# Antibody mutations against an alphaproteobacterial sigma-70 domain protein

The target is an RNA polymerase sigma-70 domain-containing protein from Alphaproteobacteria.

Target sequence: MSLLEKAMEDLNDREKDIITERRLKDEPVTLEDLSKVYNVSRERIRQIEVRAFEKLQKAMVRAAKEEGMPLKA

Starting Fv, with heavy (HC) and light (LC) chains each numbered sequentially: VH: EVQLVESGPALVKPTQTLTLTCSFSGFSVSTEGVGVSWIRQPPGKALEWLALIHINSDNDYITYSSSLKTRLTISKDTSKSQVVLTMTNMDPVDTATYYCARAILRGPNGKRGLDLWGRGTLVTVSS VL: QPVLTQPPSASGTPGQRVTISCSGSSSFISSSYISWYQQVPGTAPKLLIYGDSNRPSGVPDRFSGSKSATSASLAISGLQSEDEADYYCAALHIRGDIFFVFGGGTKLTVL

Predicted complex (target, then binder):
Amino acid sequence: MSLLEKAMEDLNDREKDIITERRLKDEPVTLEDLSKVYNVSRERIRQIEVRAFEKLQKAMVRAAKEEGMPLKA
Amino acid sequence: EVQLVESGPALVKPTQTLTLTCSFSGFSVSTEGVGVSWIRQPPGKALEWLALIHINSDNDYITYSSSLKTRLTISKDTSKSQVVLTMTNMDPVDTATYYCARAILRGPNGKRGLDLWGRGTLVTVSS
Amino acid sequence: QPVLTQPPSASGTPGQRVTISCSGSSSFISSSYISWYQQVPGTAPKLLIYGDSNRPSGVPDRFSGSKSATSASLAISGLQSEDEADYYCAALHIRGDIFFVFGGGTKLTVL
Repeated sequence: MSLLEKAMEDLNDREKDIITERRLKDEPVTLEDLSKVYNVSRERIRQIEVRAFEKLQKAMVRAAKEEGMPLKA
Repeated sequence: EVQLVESGPALVKPTQTLTLTCSFSGFSVSTEGVGVSWIRQPPGKALEWLALIHINSDNDYITYSSSLKTRLTISKDTSKSQVVLTMTNMDPVDTATYYCARAILRGPNGKRGLDLWGRGTLVTVSS
Repeated sequence: QPVLTQPPSASGTPGQRVTISCSGSSSFISSSYISWYQQVPGTAPKLLIYGDSNRPSGVPDRFSGSKSATSASLAISGLQSEDEADYYCAALHIRGDIFFVFGGGTKLTVL
């Protein structure tokens, strides 16, 4: 299991979806597209994305330390 | 138990307006990523998507088939757990079985699609 | 208006593997989530595959889905007589307005 795959397990299902669609795809969906899927405001999607990315970064650092690997944030 | 049941007239005359009701139970349409769609199927022919409503306490998100948009209206009655579709100016080519289905736009484990369908109701448009 | 094209029919014998194609423009296929539906005559469709390749609970693992740049494919291995049905692909599109598009359907006959 890659560091990213391990770190993604710290995210809930909605956070995983938003990170995947917004940060991990070659052609990201827009905040507006996701706001329609979840029927919440574009700003709410943006806030979730920012929080999810911060959680992912922390999880990546933790996973790297557990495996003795250097990681630049 | 999760269910959807379609109801409406079995026979409609040309030019009349069709009103169909989808009664559902066992799930909440206020859940993020969950909505209700209507789909029809003329006898012996392919499935055709008609409309989607994704319900929120403040606002509903609604889309229609581009080819039928001017004839369709979808609405909700949350007090009765119902979604209503109206289709104006019915024609014999509109004879079909009409289904309502739960639409999962994004659910647990990446689920997407029309994951639960009603039994369908046959609407015949004839003079 | 996007179009998904399926062969009108397919056939196989018990125990064999059959594939059903679903094709469209590369831009539409690549930007959509593909699902597959089984419709036994006289019944409502049933979700068979979602999100291109995932099986809902209760769907046998002999059903599998895949997607490439211009097409999606449903494969049925170990074909059984009960698999005789109509099969529809559908695309869920979420970029811009949200909508579904169905393919024309494929009638599968088990010989």

All structures and outcomes here came from computational prediction, not from an assay.

## CDR-H3 and CDR-L1 at the acidic helix

The first variant was HC Arg112His + LC Arg95Tyr. Arg112 had formed salt bridges with target Asp17 and Glu21, while Arg95 hydrogen-bonded to the backbone of target Glu27 and Pro28, close to the like-charged Lys25. The pair was predicted to diminish binding. Tyr95 gained a hydrogen bond to Lys25, but His112 held no stable contact, probably being too short and too weakly charged to replace arginine.

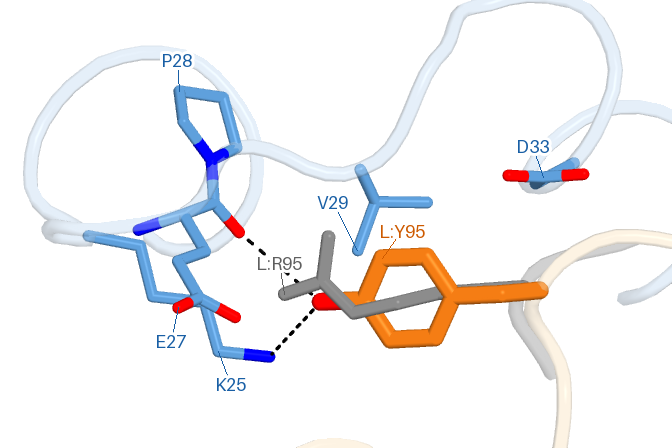
LC Arg95Tyr beside target Lys25, Glu27, Pro28 and Val29, with the old side chain gray, the new one orange and target residues blue. These views use one predicted model apiece and draw its polar contacts as dashes; the text follows the consensus of the predictions, so the two can differ.

HC Gly107Arg + HC Gly110Ile replaced two CDR-H3 glycines that only grazed target Asp13. Predicted binding diminished. Arg107 reached target Asp17, but HC Arg106 lost its salt bridge there, HC Asn109 lost its bond to Asp13, and Ile110 found no lasting partner. The added side chains may have reshaped the loop.

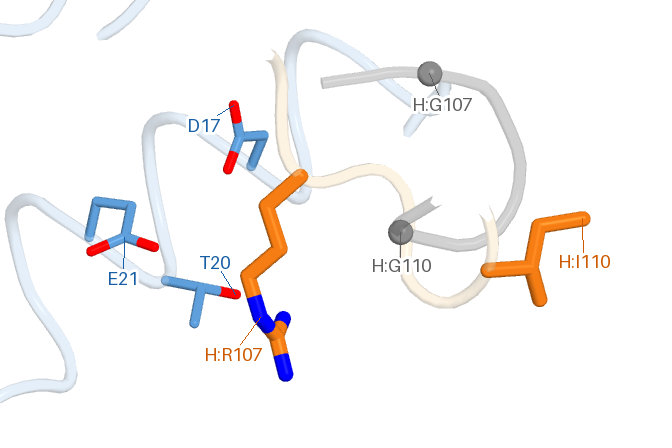
HC Gly107Arg + HC Gly110Ile near target Asp17, Thr20 and Glu21, with the old binder overlaid on the new pose.

HC Gly107Ser + LC Tyr33Phe changed Gly107 again, along with a CDR-L1 tyrosine that hydrogen-bonded to target Glu21 and Lys25. This variant was also predicted to diminish binding. Without the hydroxyl, Phe33 made neither bond, and CDR-H3 lost the same Asp13 and Asp17 contacts as before. Either effect could have been responsible.

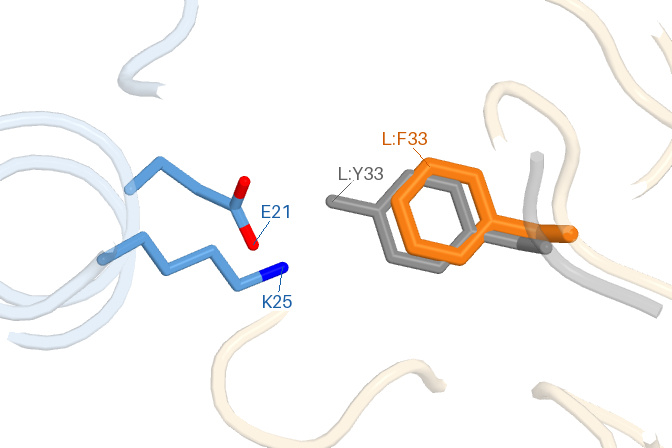
LC Tyr33Phe beside target Glu21 and Lys25.

Next came HC Tyr61Leu + LC Tyr33Lys, removing the CDR-H2 ring that rested against target Lys36 and the tyrosine bridging target Glu21 and Lys25. The model predicted sharply diminished binding and could not place the antibody reliably, leaving no new contacts to interpret.

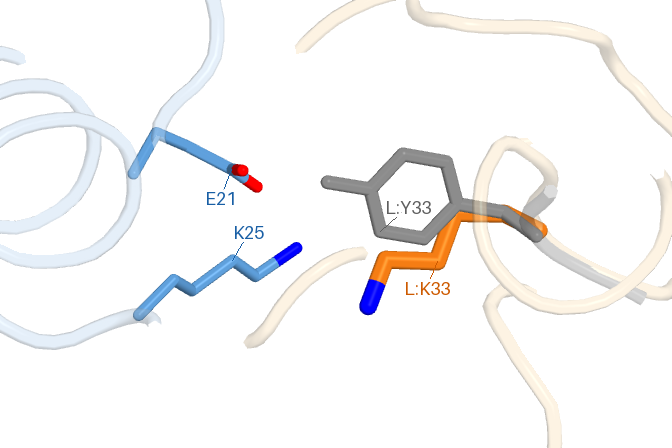
LC Tyr33Lys near target Glu21 and Lys25, with the variant overlaid on the earlier pose.

LC Tyr33Lys + LC Arg95Ser altered both residues facing target Lys25, including the arginine that gripped the Glu27–Val29 loop. Binding was again predicted to diminish greatly, with no trustworthy pose. Lys33, common to both variants, was the natural suspect, since it could repel Lys25, but it was never tested alone.

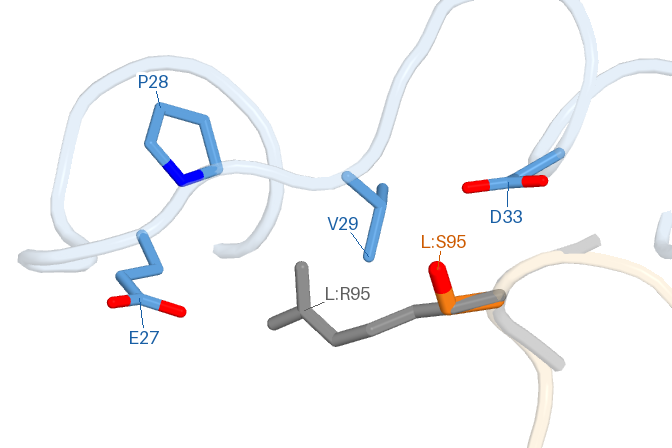
LC Arg95Ser near target Glu27, Pro28, Val29 and Asp33.

## The loops around target Lys36 and Asn39

LC Gly96Pro + LC Asp97Asn changed adjacent CDR-L3 residues. The Gly96 backbone had hydrogen-bonded to target Asp33, while Asp97 only brushed target Lys36. The result was a steep predicted drop in binding, and the docking became uncertain. Proline has no backbone NH to donate and restricts loop shape, making it the likelier cause.

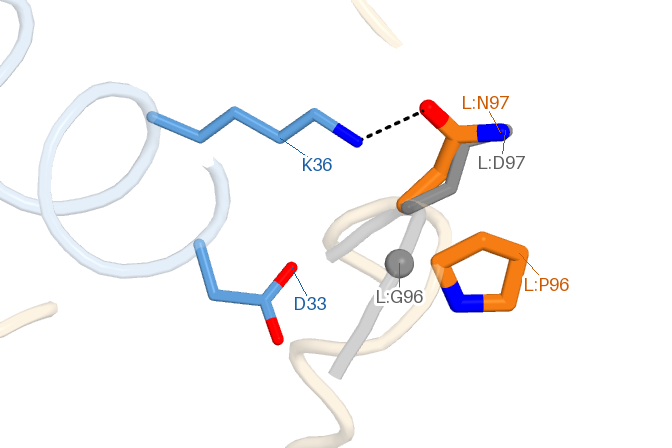
LC Gly96Pro + LC Asp97Asn near target Asp33 and Lys36.

In HC Gly33Ala + HC Tyr61Arg, the CDR-H1 glycine had lightly touched target Val37 and Tyr38, and the tyrosine had lain against target Lys36. These mutations were predicted to diminish binding. Ala33 packed against Tyr38 and Arg61 hydrogen-bonded to target Asn39, but HC His54 and Asn56 stopped packing against Asn39. Placing arginine beside Lys36 may also have carried an electrostatic cost.

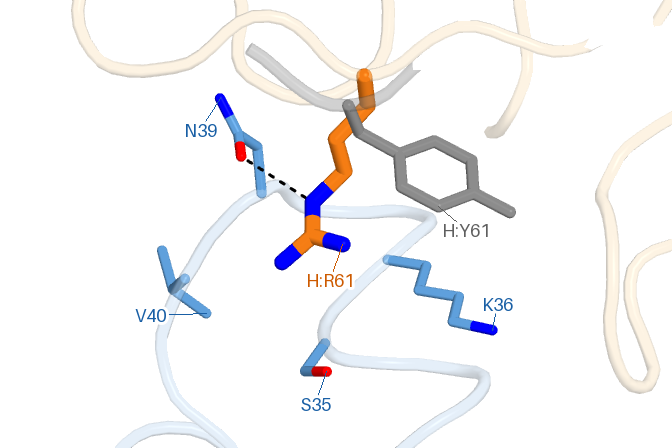
HC Tyr61Arg beside target Lys36, Asn39 and Val40.

HC Asn109Tyr + LC Asp97Pro replaced a CDR-H3 residue whose backbone bonded to target Asp13, plus the aspartate at the edge of target Lys36. The combination was predicted to boost binding and became the current lead. Tyr109 packed against target Met8 and Lys16, and HC Pro108 settled against Asp13, although HC Arg106 gave up its Asp17 salt bridge. The ring plausibly suited the nonpolar parts of methionine and lysine. Pro97 added no contact but may have stiffened CDR-L3, so the credit could not be divided.

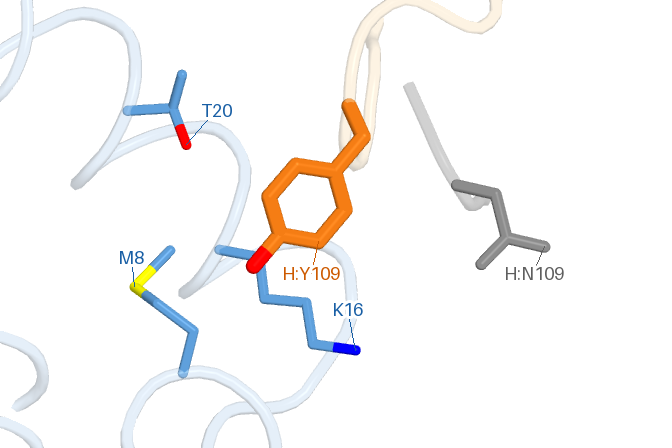
HC Asn109Tyr beside target Met8, Lys16 and Thr20, with the old binder overlaid on the new pose.

HC Asn56Gly removed a CDR-H2 side chain that packed against and hydrogen-bonded to target Asn39. On its own, it boosted predicted binding and was carried forward. Gly56 hardly touched Asn39, but HC His54 now packed against target Tyr38 and made a backbone hydrogen bond to Asn39. Glycine's small size or flexibility probably let the loop seat better.

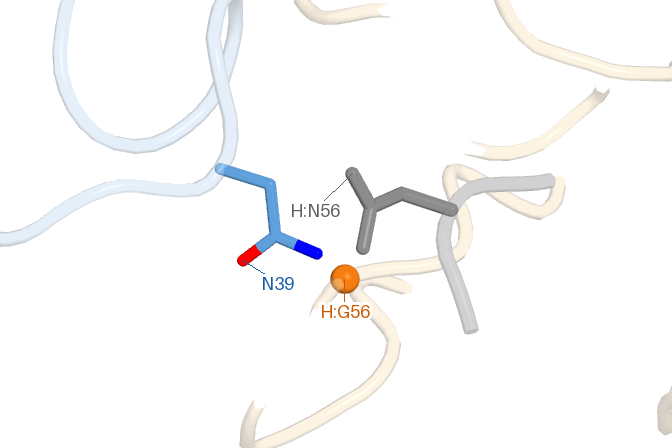
HC Asn56Gly beside target Asn39.

HC Asn59Arg + HC Leu105Ala changed a residue bonded through its backbone to target Asn39 and a leucine skimming target Val37. The model predicted greatly diminished binding. Neither replacement made a firm contact, HC His54 came away from target Tyr38 and Asn39, and HC Glu32 lost its salt bridge to target Arg14. Such scattered losses suggested that at least one of the old residues helped position the loops.

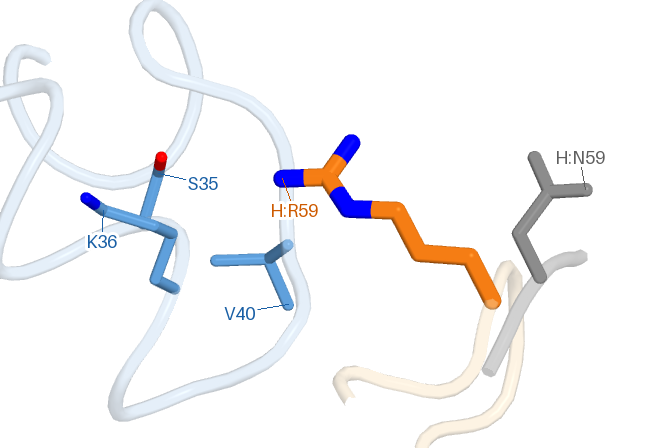
HC Asn59Arg near target Ser35, Lys36 and Val40.

## CDR-H3 and CDR-L3 across the two helices

HC Pro108Ala + LC Ile98Tyr replaced the proline resting on target Asp13 and the isoleucine covering target Lys36 and Val37. Predicted binding diminished substantially. Ala108 made a backbone hydrogen bond to Asp13, but Tyr98 kept only the Val37 contact, and HC His54 lost its hold on target Tyr38 and Asn39. The larger ring may have pushed that end of the helix away from CDR-H2.

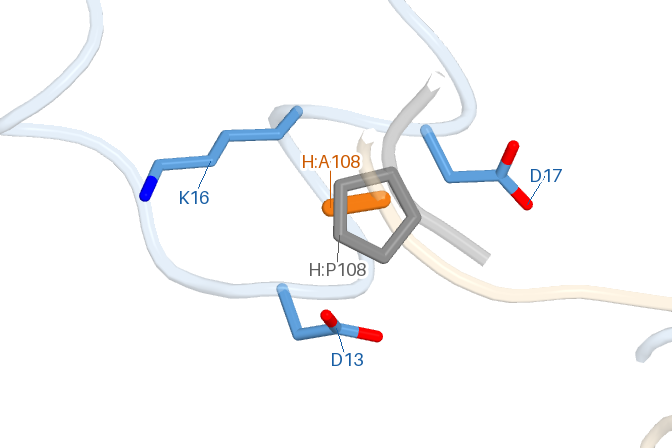
HC Pro108Ala beside target Asp13, Lys16 and Asp17.

HC Arg112Phe changed only the arginine paired with target Asp17 and Glu21. It was predicted to diminish binding severely. Phe112 had no stable partner, and the backbone bond from HC Gly107 to Asp17 also disappeared. As with histidine earlier, the likely problem was the loss of a long cation between two carboxylates.

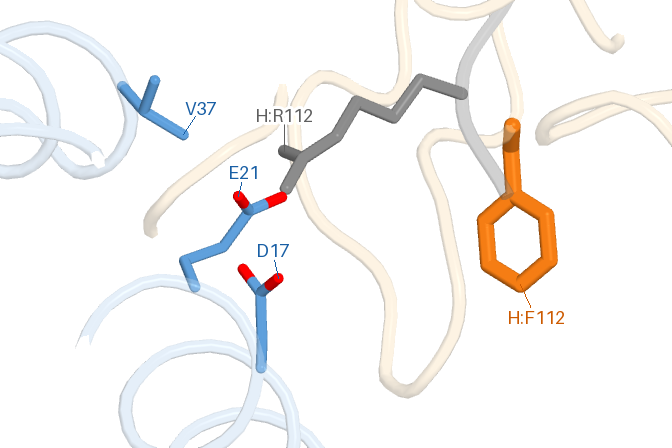
HC Arg112Phe near target Asp17, Glu21 and Val37.

HC Tyr61Val + HC Arg106Val shortened the side chains lying against target Lys36 and Tyr38, respectively. A large predicted loss of binding followed. Val61 scarcely reached Lys36, while Val106 packed against target Val37 and Tyr38. HC Lys111 took over the Asp17 and Glu21 salt bridges from HC Arg112, suggesting that CDR-H3 had rearranged unfavorably.

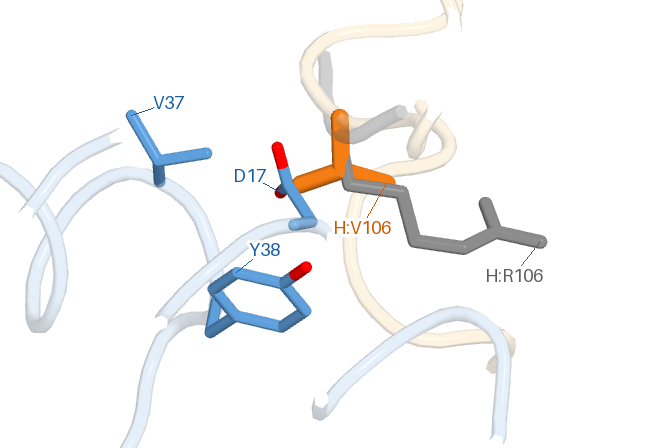
HC Arg106Val beside target Asp17, Val37 and Tyr38.

HC Arg106Gly + LC Arg95Lys removed the side chain on target Tyr38 and swapped the arginine that bonded to the target's Glu27 and Pro28 backbone near Lys25. Together they were predicted to boost binding, and this became the current lead. Lys95 kept the Glu27 backbone bond and Val29 packing, added a salt bridge to Glu27, and no longer sat close to Lys25. Gly106 made only light contacts. Better charge pairing and a less crowded CDR-H3 were both plausible explanations.

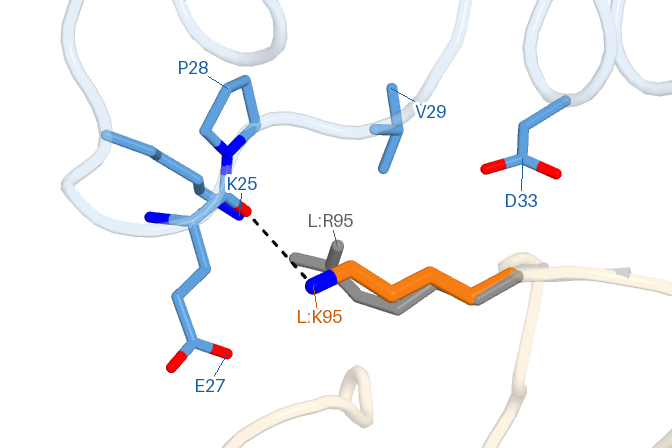
LC Arg95Lys beside target Lys25, Glu27, Pro28 and Val29.

HC Gly106Trp + HC Gly107Asn replaced one glycine that grazed target Asp17, Val37 and Tyr38 and another whose backbone bonded to Asp17. Binding was predicted to diminish heavily. Trp106 packed broadly across both helices, but Asn107 lost the Asp17 bond, HC Pro108 left target Lys16, and HC Tyr109 left target Met8. Filling the space apparently displaced the loop tip.

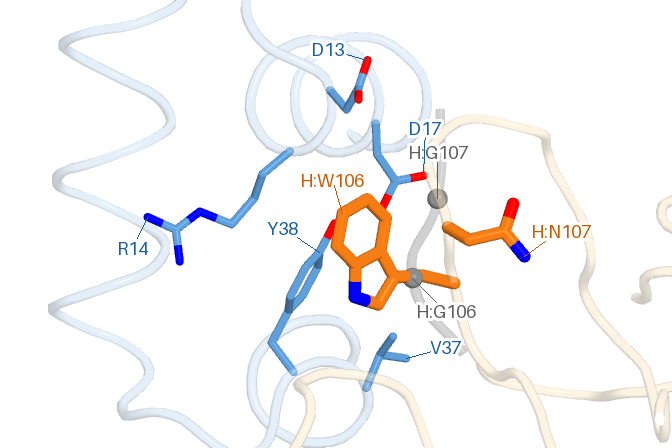
HC Gly106Trp + HC Gly107Asn near target Asp13, Arg14, Asp17, Val37 and Tyr38.

HC Pro108Tyr replaced the proline seated against target Asp13 and Lys16. This single mutation diminished predicted binding. Tyr108 hydrogen-bonded to Asp13 and extended its packing to target Asp17 and Thr20, yet HC Tyr109 lost target Met8, and HC Lys111 again took the salt bridges from HC Arg112. Proline probably held the loop in a shape that served its neighbors better.

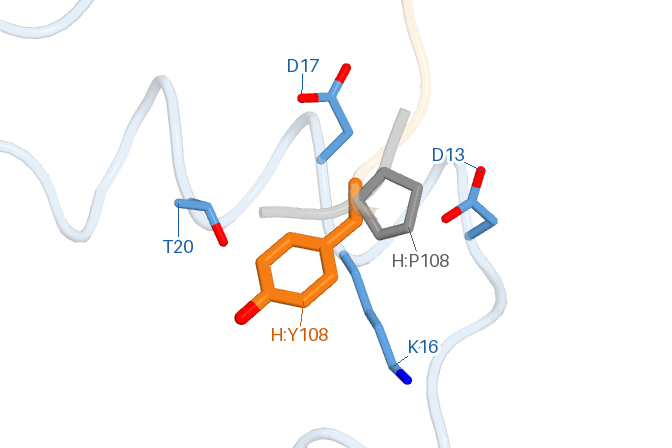
HC Pro108Tyr beside target Asp13, Lys16, Asp17 and Thr20.

## The whole interface

The best design carried HC Asn56Gly + HC Arg106Gly + HC Asn109Tyr + LC Arg95Lys + LC Asp97Pro. It had a confidently modelled interface and was predicted to bind far better than the starting antibody.

Final sequence: VH: EVQLVESGPALVKPTQTLTLTCSFSGFSVSTEGVGVSWIRQPPGKALEWLALIHIGSDNDYITYSSSLKTRLTISKDTSKSQVVLTMTNMDPVDTATYYCARAILGGPYGKRGLDLWGRGTLVTVSS VL: QPVLTQPPSASGTPGQRVTISCSGSSSFISSSYISWYQQVPGTAPKLLIYGDSNRPSGVPDRFSGSKSATSASLAISGLQSEDEADYYCAALHIKGPIFFVFGGGTKLTVL

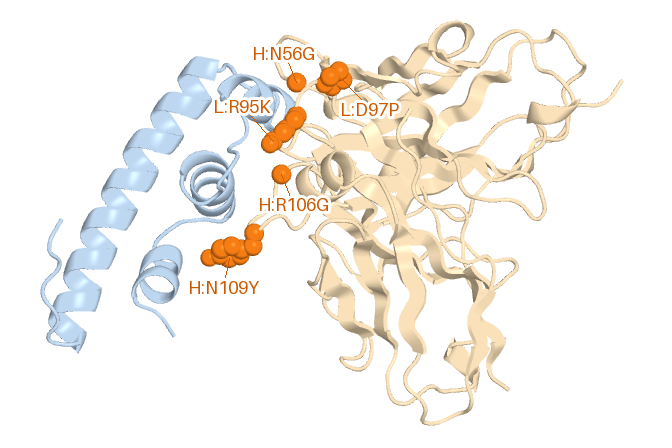
The final complex, with the target pale blue, the binder pale orange and side chains differing from the start as orange spheres.

On the target's acidic helix, the predictions favored arginine at HC 112 to pair with Asp17 and Glu21, tyrosine at LC 33 to bridge Glu21 and Lys25, and glutamate at HC 32 opposite Arg14. They also favored a compact CDR-H3, with glycines at 106 and 107 leading into Pro108 and an aromatic Tyr109 over target Met8 and Lys16.

Along the target's loop and adjoining helix, the preferred arrangement placed LC Lys95 against Glu27, the LC Gly96 backbone against Asp33, and LC Ile94, LC Ile98 and HC Tyr61 over the nonpolar surfaces of Val29, Lys36 and Val37. Glycine at HC 56 appeared to help HC His54 engage target Tyr38 and Asn39. Only HC 56, 108 and 112 were mutated alone, so the other preferences were less certain.

The predictions argued against removing the charge at HC 112, placing lysine at LC 33 or proline at LC 96, and adding bulk at HC 106–108. Bulky residues there gained contacts of their own, but apparently at the expense of neighbors that mattered more.